# Fitting a minibinder to a PilN domain

The target, a PilN domain-containing protein from a Deltaproteobacteria bacterium: MIDDLTKKKVGPVKIMESLSLATPARLWLTEFRESGGNLTLAGLAVDNQTVADFLKSLATSAYFANVDLVETTQVEQEGVPLKKFSIRSQLLYQAALPPASPQKPAAPPAPAKGGK

The starting design, a 92-residue minibinder: DSRERFRKILRQALARARKELEAMEERAGDKVDPDDIRRLREAFDEFEAFVKYALKKGESKELRDEFLDKKIAFGNAMTKLRLELFVAALLN

Structure prediction before any mutation:
């Protein structure tokens, strides 16, 4: 907490750079919320593989820990079938050592019923 | 009729994108890279041009695929600005 001036000025920029680099072309983010170092992201992707690629990219970043896919649901936006997803992660304002297994195993979320 | 449904979808999508563009332009001010606002407007202009074209042509798989591509391009441009605003709020 003390000496957080550098983290306040550099950390958010590094996080933005990491998110930009991790975001696949066929995925876009619609919501960002941060509270106490806990980040929630939401967005849309064309398919589940694209969401999985995004998760892998976040998990290899030094600025995200405990990356977890909270929800994925097929939706239809303006006639286009898309995957709506929500991801939770902890932000590390200083780079973490590369973890051996950065993703925590979690039960896969049950697919939402619907999405026709 | 599927052609009329597609036309309604196109008009709704354009209206939504226009509202998103206008809201982002109002909110962004000097908090974002002006090149990224220009790219957002360019993505919107391409989306609008596509919609005008597609409204004349009807419905096809090729038009639905291009609609998705334009939707992705506009979404990516919006993501960039949302990230910049997120960073601006944290630095504030």
């Amino acid at each position: 907490m003390i000496d957080d001036l550098t983290k306040k000025k550099v950390g958010p920029v590094k996080i933005m750079e990491s998110l930009s680099l991790a975001t696949p072309a066929r995925l876009w983010l619609t919501e960002f919320r941060e509270s106490g170092g806990n980040l929630t992201l939401a967005g849309l992707a064309v398919d589940n593989q694209t969401v999985a690629d995004f998760l892998k990219s976040l998990a290899t970043s030094a600025y995200f820990a405990n990356v977890d896919l909270v929800e994925t649901t097929q939706v239809e936006q303006e006639g286009v079938p898309l995957k709506k997803f929500s991801i939770r992660s902890q932000l590390l304002y200083q780079a973490a050592l590369p973890p051996a297994s950065p993703q925590k195993p979690a039960a896969p979320p049950a697919p939402a019923k619907g999405g026709k | 009729d599927s052609r009329e449904r597609f036309r309604k979808i196109l008009r709704q999508a354009l209206a939504r994108a226009r509202k998103e563009l206008e809201a982002m332009e109002e909110r962004a001010g000097d908090k974002v890279d002006p090149d990224d606002i220009r790219r957002l407007r360019e993505a919107f202009d391409e989306f609008e041009a596509f919609v005008k074209y597609a409204l004349k042509k009807g419905e096809s798989k090729e038009l639905r695929d291009e609609f998705l591509d334009k939707k992705i391009a506009f979404g990516n441009a919006m993501t960039k600005l949302r990230l910049e605003l997120f960073v601006a709020a944290l630095l504030n």

The site spanned a target helix carrying Pro12, Met16 and Leu19, a stretch of loop and strand from Ala25 to Glu34, and a turn around Gln77, Glu78 and Val80. The binder laid its third helix across all three, while its first helix met Glu78. A script chose the mutations, each time starting from the best design so far. All structures and changes in binding described here were computed, not measured.

## The two contact helices

Grafting Asn76Met+Val87Leu onto the starting design loosened its predicted grip on the target. Both positions lay on the binder's third helix. Asn76 had hydrogen-bonded to the backbone of target Ala25, whereas methionine only rested against that residue. Leu87 kept valine's contacts with target Pro12 and Met16 and added Val13, and binder Lys71 shifted from target Trp28 toward Gln77. The extra packing may not have repaid the lost hydrogen bond, though the two effects could not be separated.

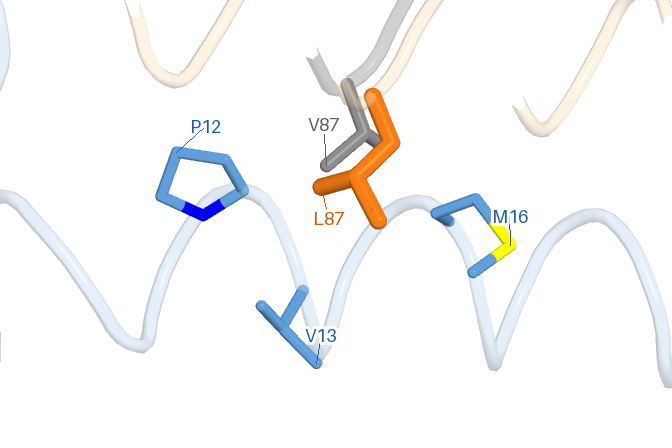
Val87Leu beside target Pro12, Val13 and Met16, with the old side chain in gray, the new one in orange and target residues in blue. Each close-up shows one of several predicted models, with close polar atoms joined by dashes; the description keeps to bonds found in a majority of the models.

The Arg16Pro variant was expected to lose a great deal of affinity. In the binder's first helix, Arg16 had formed a salt bridge with target Glu78. With proline there, the binder had no reliable placement on the target. Proline lacks both the positive charge and the backbone NH that a helix uses for hydrogen bonding, so it may have harmed contact and helix together.

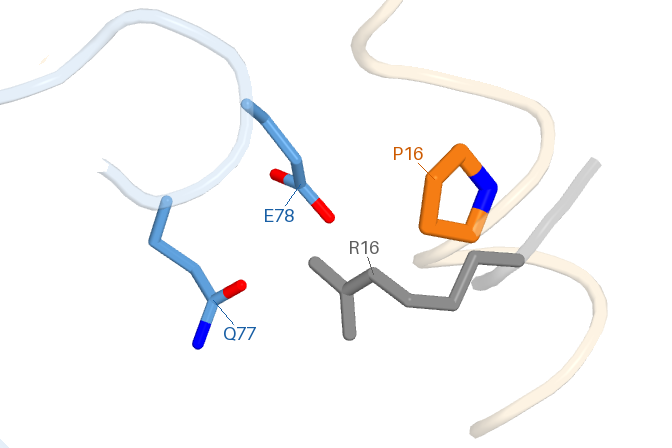
Arg16Pro near target Gln77 and Glu78.

The Ala13Tyr+Phe86Tyr variant engaged the target far less strongly in the prediction than the starting design did. Binder Ala13 had sat against target Glu78, and binder Phe86 against target Phe32, Glu34 and Leu39. No trustworthy complex emerged. A large ring in place of a methyl group could have caused crowding, as could a hydroxyl pushed into a largely nonpolar patch.

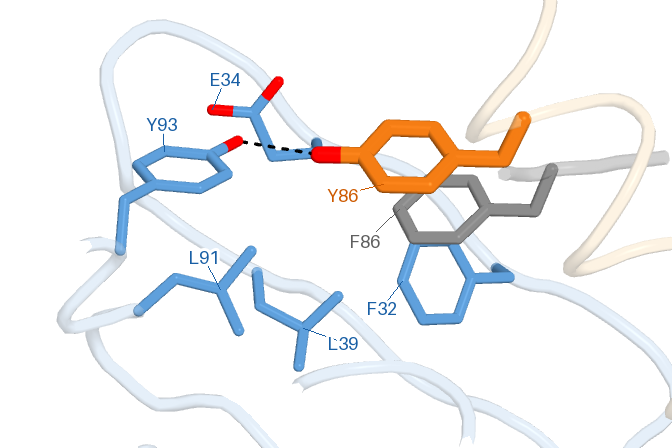
Phe86Tyr among target Phe32, Glu34 and Leu39.

The Ala13Ile+Val87Ala variant also lost much of its computed affinity, and its position on the target was again uncertain. Isoleucine added branched bulk beside target Glu78, while alanine trimmed the side chain that had covered target Pro12 and Met16. Crowding at one end of the interface and a gap at the other were both plausible causes.

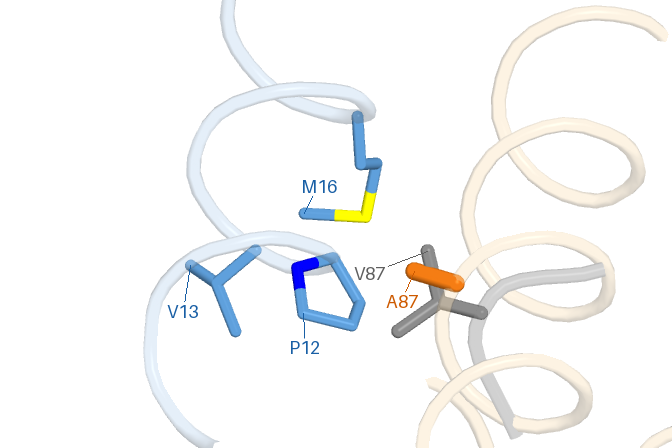
Val87Ala facing target Pro12, Val13 and Met16.

## Along the third helix

What Gly75Met did to predicted binding was weaken it. Binder Gly75 had only grazed target Trp28. Methionine packed against that ring, but binder Lys71 lost its contact with target Val80. The apparent gap over the tryptophan may have been room the helix needed to sit close.

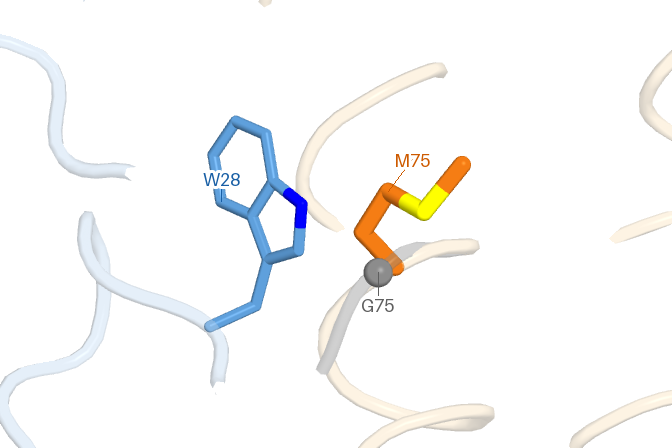
Gly75Met next to target Trp28.

Arg82Glu+Glu84Asp probably impaired binding, according to the model. Binder Arg82 had donated a hydrogen bond to the backbone of target Leu29 and lain against Thr30 and Phe32. Glutamate, shorter and unable to donate that bond, merely brushed Thr30. Position 84 hardly reached target Met16 before or after, and binder Lys71 traded target Trp28 for Gln77. Losing the arginine seemed the likelier cause, although it was not tested alone.

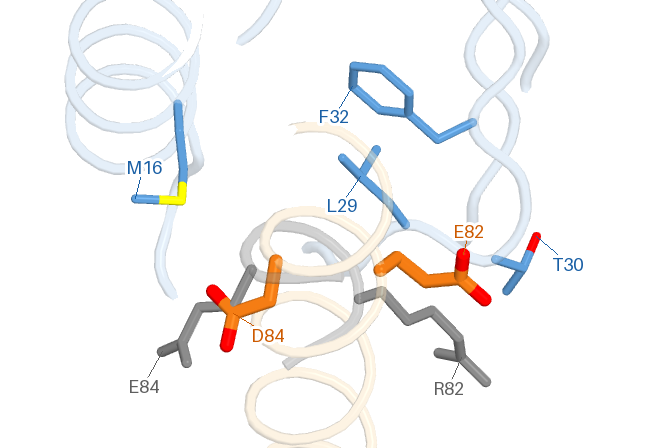
Arg82Glu and Glu84Asp with target Met16, Leu29, Thr30 and Phe32.

Adding Ala13Asn+Phe86Trp greatly loosened the modelled grip. Binder Asn13 made only glancing contact with target Gln77 and Glu78. Trp86 kept target Phe32 and Glu34, gave up Leu39, and reached the target's Pro12, Ile15 and Leu91. Elsewhere, binder Phe67 and Lys71 left target Val80, which binder Leu68 picked up, and binder Arg82 left target Phe32. The larger ring touched more residues, but the pair of mutations seemed to unseat the rest of the helix.

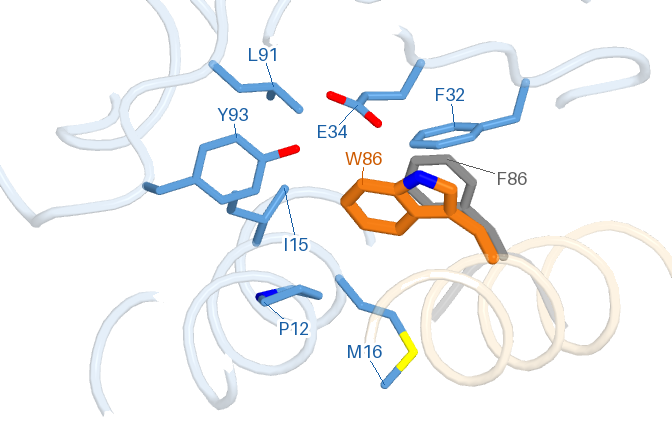
Phe86Trp among target Pro12, Ile15, Phe32, Glu34 and Leu91.

The Lys71Met+Leu81Val variant was predicted to lose affinity heavily. Binder Lys71 had laid its carbon chain against target Trp28 and Val80, while its amine formed a hydrogen bond with Gln77 and a salt bridge with Glu78. Methionine, similar in size but uncharged, did no more than pack against Glu78. Position 81 had no lasting target contact either way, which pointed to the lysine, though an effect of Val81 on the binder's fold remained possible.

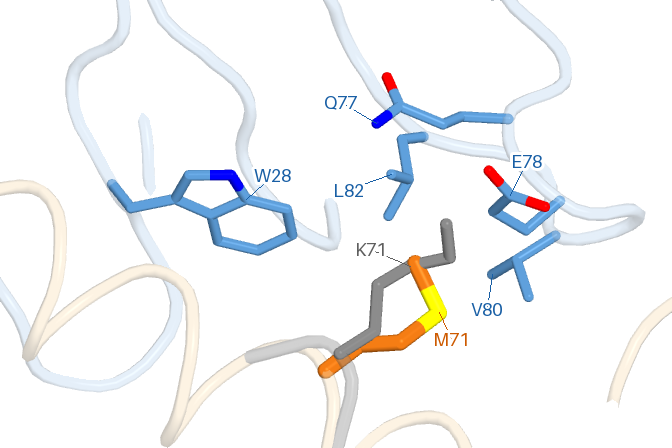
Lys71Met with target Trp28, Gln77, Glu78 and Val80.

The Arg64Leu+Leu83Phe variant engaged the target much more weakly in the calculation than the starting design, with no dependable binding arrangement. Binder Arg64 had made no persistent contact, whereas Leu83 had nestled among target Met16, Leu19 and Phe32. A rigid ring may have fitted that hydrophobic hollow poorly, but the change at 64 could also have contributed.

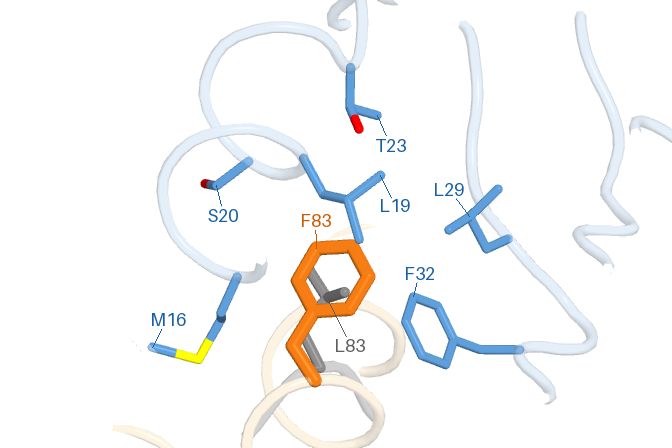
Leu83Phe near target Met16, Leu19 and Phe32.

## The Glu78 turn and its surroundings

The Phe67Tyr variant gained predicted affinity and became the best design so far. On the binder's third helix, Phe67 had packed against target Glu78 and Val80. Tyrosine kept the Val80 contact and hydrogen-bonded to the backbone of Glu78, while binder Ile9 gained contact with target Gly79. The hydroxyl apparently found a polar partner in the turn without sacrificing the ring's packing. Subsequent variants carried Tyr67.

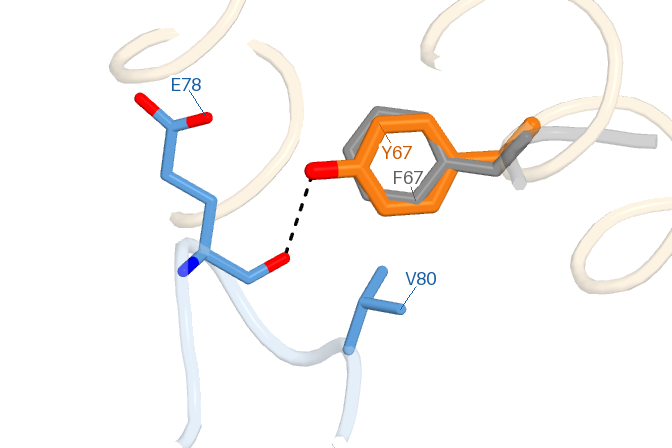
Phe67Tyr beside target Glu78 and Val80.

What Ile72Trp+Thr79Trp did to computed binding was weaken it severely. Binder Ile72 had rested on target Arg26 and Trp28, and Thr79 had both touched target Leu29 and hydrogen-bonded to its backbone. With two tryptophans, the model could not place the binder with confidence. Their bulk plausibly kept the helix away from the strand, and the threonine hydroxyl was gone as well.

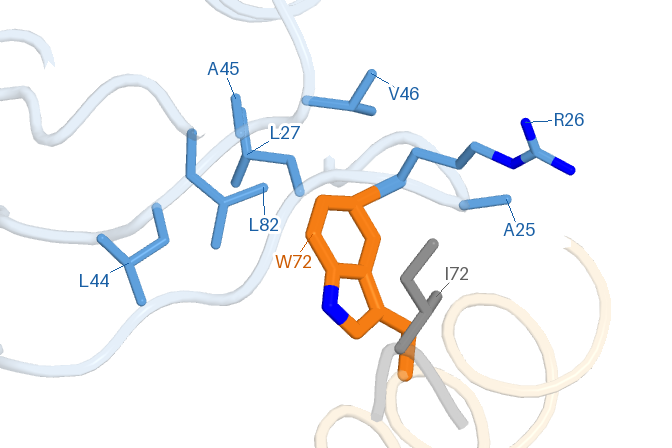
Ile72Trp near target Ala25, Arg26, Leu27 and Val46.

Ile9Leu+Arg16His, both in the first helix, likely impaired binding in the model. Binder Leu9 touched target Glu78 and Gly79 just as isoleucine had. His16, however, replaced arginine's salt bridge and packing against Glu78 with a hydrogen bond. Histidine is shorter and mostly neutral, so it was probably a poorer partner for the carboxylate, though the leucine could not be cleared.

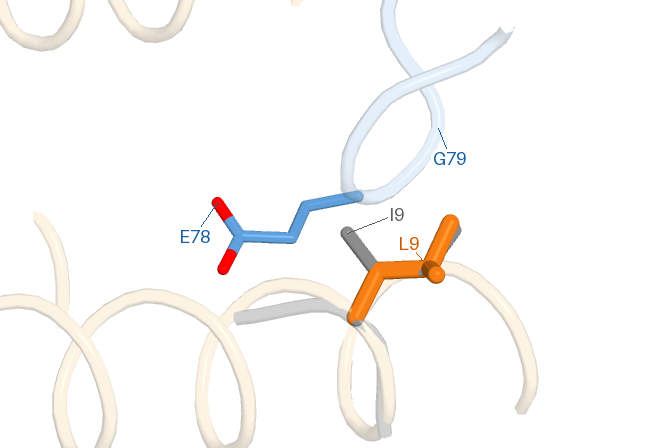
Ile9Leu against target Glu78 and Gly79.

Grafting Ser2Glu+Ile9Asn onto the best design so far improved its predicted grip, and both mutations were carried forward. Binder position 2 had no stable target contact before or after. Asn9 stayed against target Glu78 but let go of Gly79. Binder Arg16 moved its packing from Glu78 to Gln77 and gained a hydrogen bond there, keeping its salt bridge. A smaller polar residue may have suited this charged turn, but neither mutation was tested alone, and the contacts explained the gain only in part.

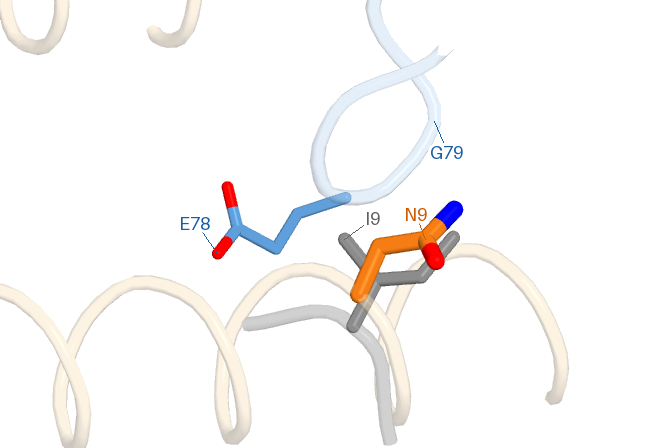
Ile9Asn against target Glu78 and Gly79.

The Arg16Lys+Leu83Met variant was expected to keep about the same affinity as the best design so far, and was not adopted. Binder Lys16 preserved the salt bridge to target Glu78 and the hydrogen bond to Gln77, though not the packing against Gln77. Met83 retained target Met16, Leu19 and Phe32 and added Ser20, while binder Lys71 lost its hydrogen bond to Gln77. Conserving positive charge at 16 and a nonaromatic hydrophobic chain at 83 seemed sufficient.

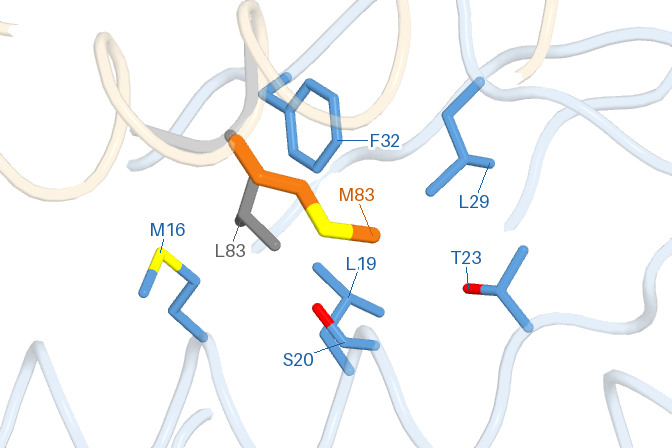
Leu83Met among target Met16, Leu19, Ser20 and Phe32.

## From the Trp28 strand to Gln77

The Thr79Ser variant engaged the target about as strongly in the prediction as the best design so far, which stayed in place. Like threonine, binder Ser79 touched target Leu29 and hydrogen-bonded to its backbone, although binder Arg82 lost its own bond to that backbone. The shared hydroxyl appeared to matter more than threonine's methyl group.

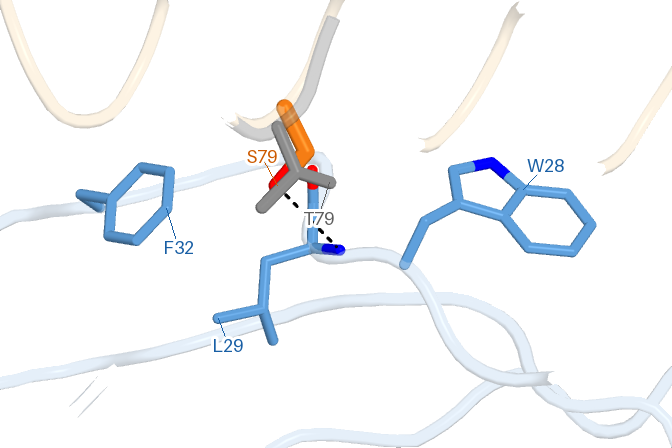
Thr79Ser with target Trp28, Leu29 and Phe32.

The Ile72Val+Asn76Lys variant roughly kept its modelled affinity and was not carried forward. Binder Val72 held on to target Trp28 but lost Arg26, which formed a salt bridge with binder Asp69. Lys76 exchanged asparagine's hydrogen bond to target Ala25 for bonds to the backbones of Pro24 and Leu27, while packing against Ala25. Binder Leu68 also reached target Val46. Gains and losses may have cancelled, and lysine, unlike the earlier methionine, could still donate hydrogen bonds to the loop.

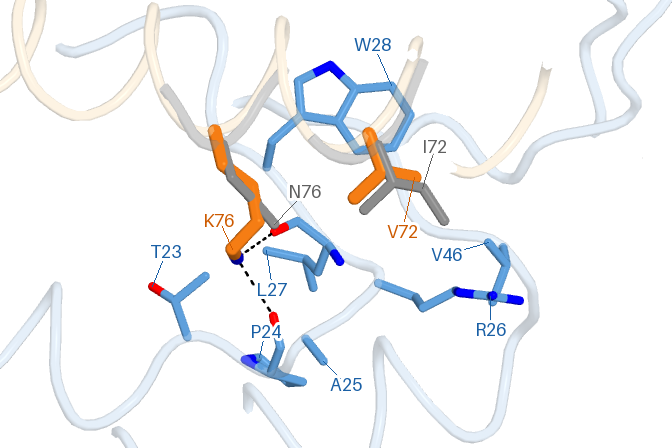
Ile72Val and Asn76Lys with target Pro24, Ala25, Arg26, Leu27 and Trp28.

What Gly75Asp did to expected binding was weaken it. Aspartate pressed against target Trp28, which glycine had scarcely reached, and binder Arg82 lost its hydrogen bond to target Leu29. New packing by binder Asn9 on target Gly79 and binder Arg16 on target Glu78 did not make up the difference. Both a nonpolar and a charged replacement had now fared worse than glycine, suggesting that space was the constraint.

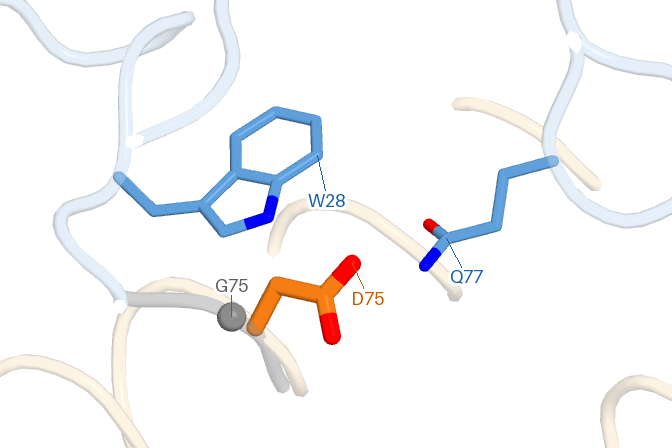
Gly75Asp near target Trp28 and Gln77.

Arg16Gln probably impaired binding, judging by the prediction. Binder Gln16 lost arginine's hydrogen bond and packing with target Gln77 and only skimmed Glu78, without a salt bridge. Binder Asn9 regained target Gly79. Together with the proline, histidine and lysine variants, this suggested that position 16 needed a long, positively charged side chain.

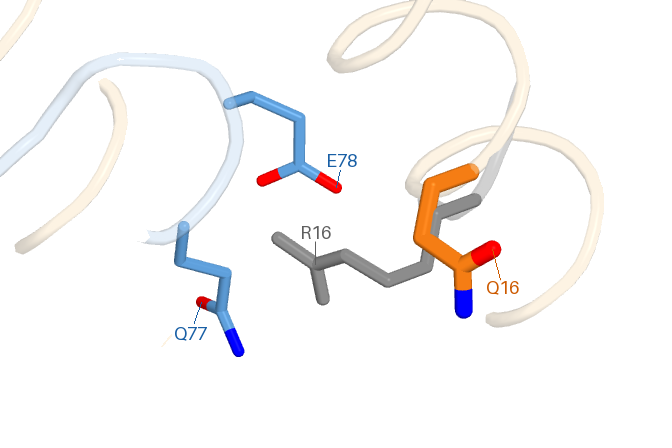
Arg16Gln facing target Gln77 and Glu78.

## What the target wants from a binder

The best design overall carried Ser2Glu+Ile9Asn+Phe67Tyr. It was predicted to bind far better than the starting design, with a confidently modelled interface.

Its sequence: DERERFRKNLRQALARARKELEAMEERAGDKVDPDDIRRLREAFDEFEAFVKYALKKGESKELRDEYLDKKIAFGNAMTKLRLELFVAALLN

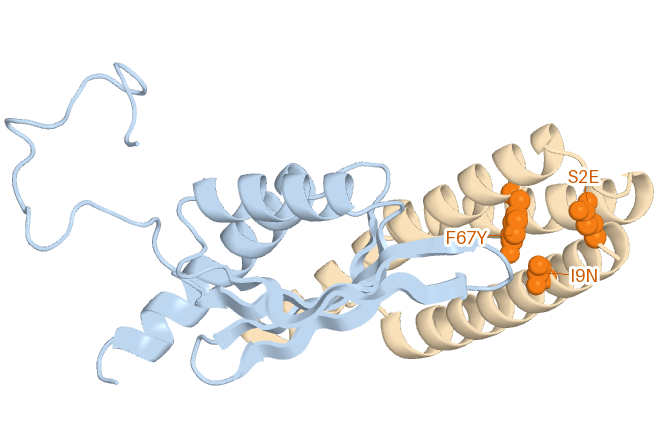
The whole final complex, with the target in pale blue, the binder in pale orange and the side chains that differ from the start as orange spheres.

At the target's Gln77 and Glu78 turn, the predictions favored positive charge and hydrogen-bond donors. That meant arginine or lysine at binder position 16, lysine at 71, and tyrosine at 67, the only improvement traced to a single mutation. Asn9 was favored in combination with Glu2.

Along the target's Ala25 to Phe32 stretch, they favored side chains that could bond to exposed backbone: asparagine or lysine at binder position 76, threonine or serine at 79, and arginine at 82. Facing target Trp28, they favored glycine at 75 and a modest branched residue at 72.

Over the target's helix and Phe32, they favored a fitted hydrophobic surface, with leucine or methionine at binder position 83, phenylalanine at 86 and valine at 87. Binder Leu90 and Leu91 also covered target Pro12 but were never varied.

The predictions argued against removing the positive charges at 16, 71 or 82, putting proline in the first helix, or filling the space at 75. Variants that enlarged Ala13 or introduced bigger rings at 72, 79, 83 or 86 all fared much worse, though each contained two mutations. Touching more of this target was not enough, and the predictions favored side chains that kept its polar partners satisfied and let the third helix lie close.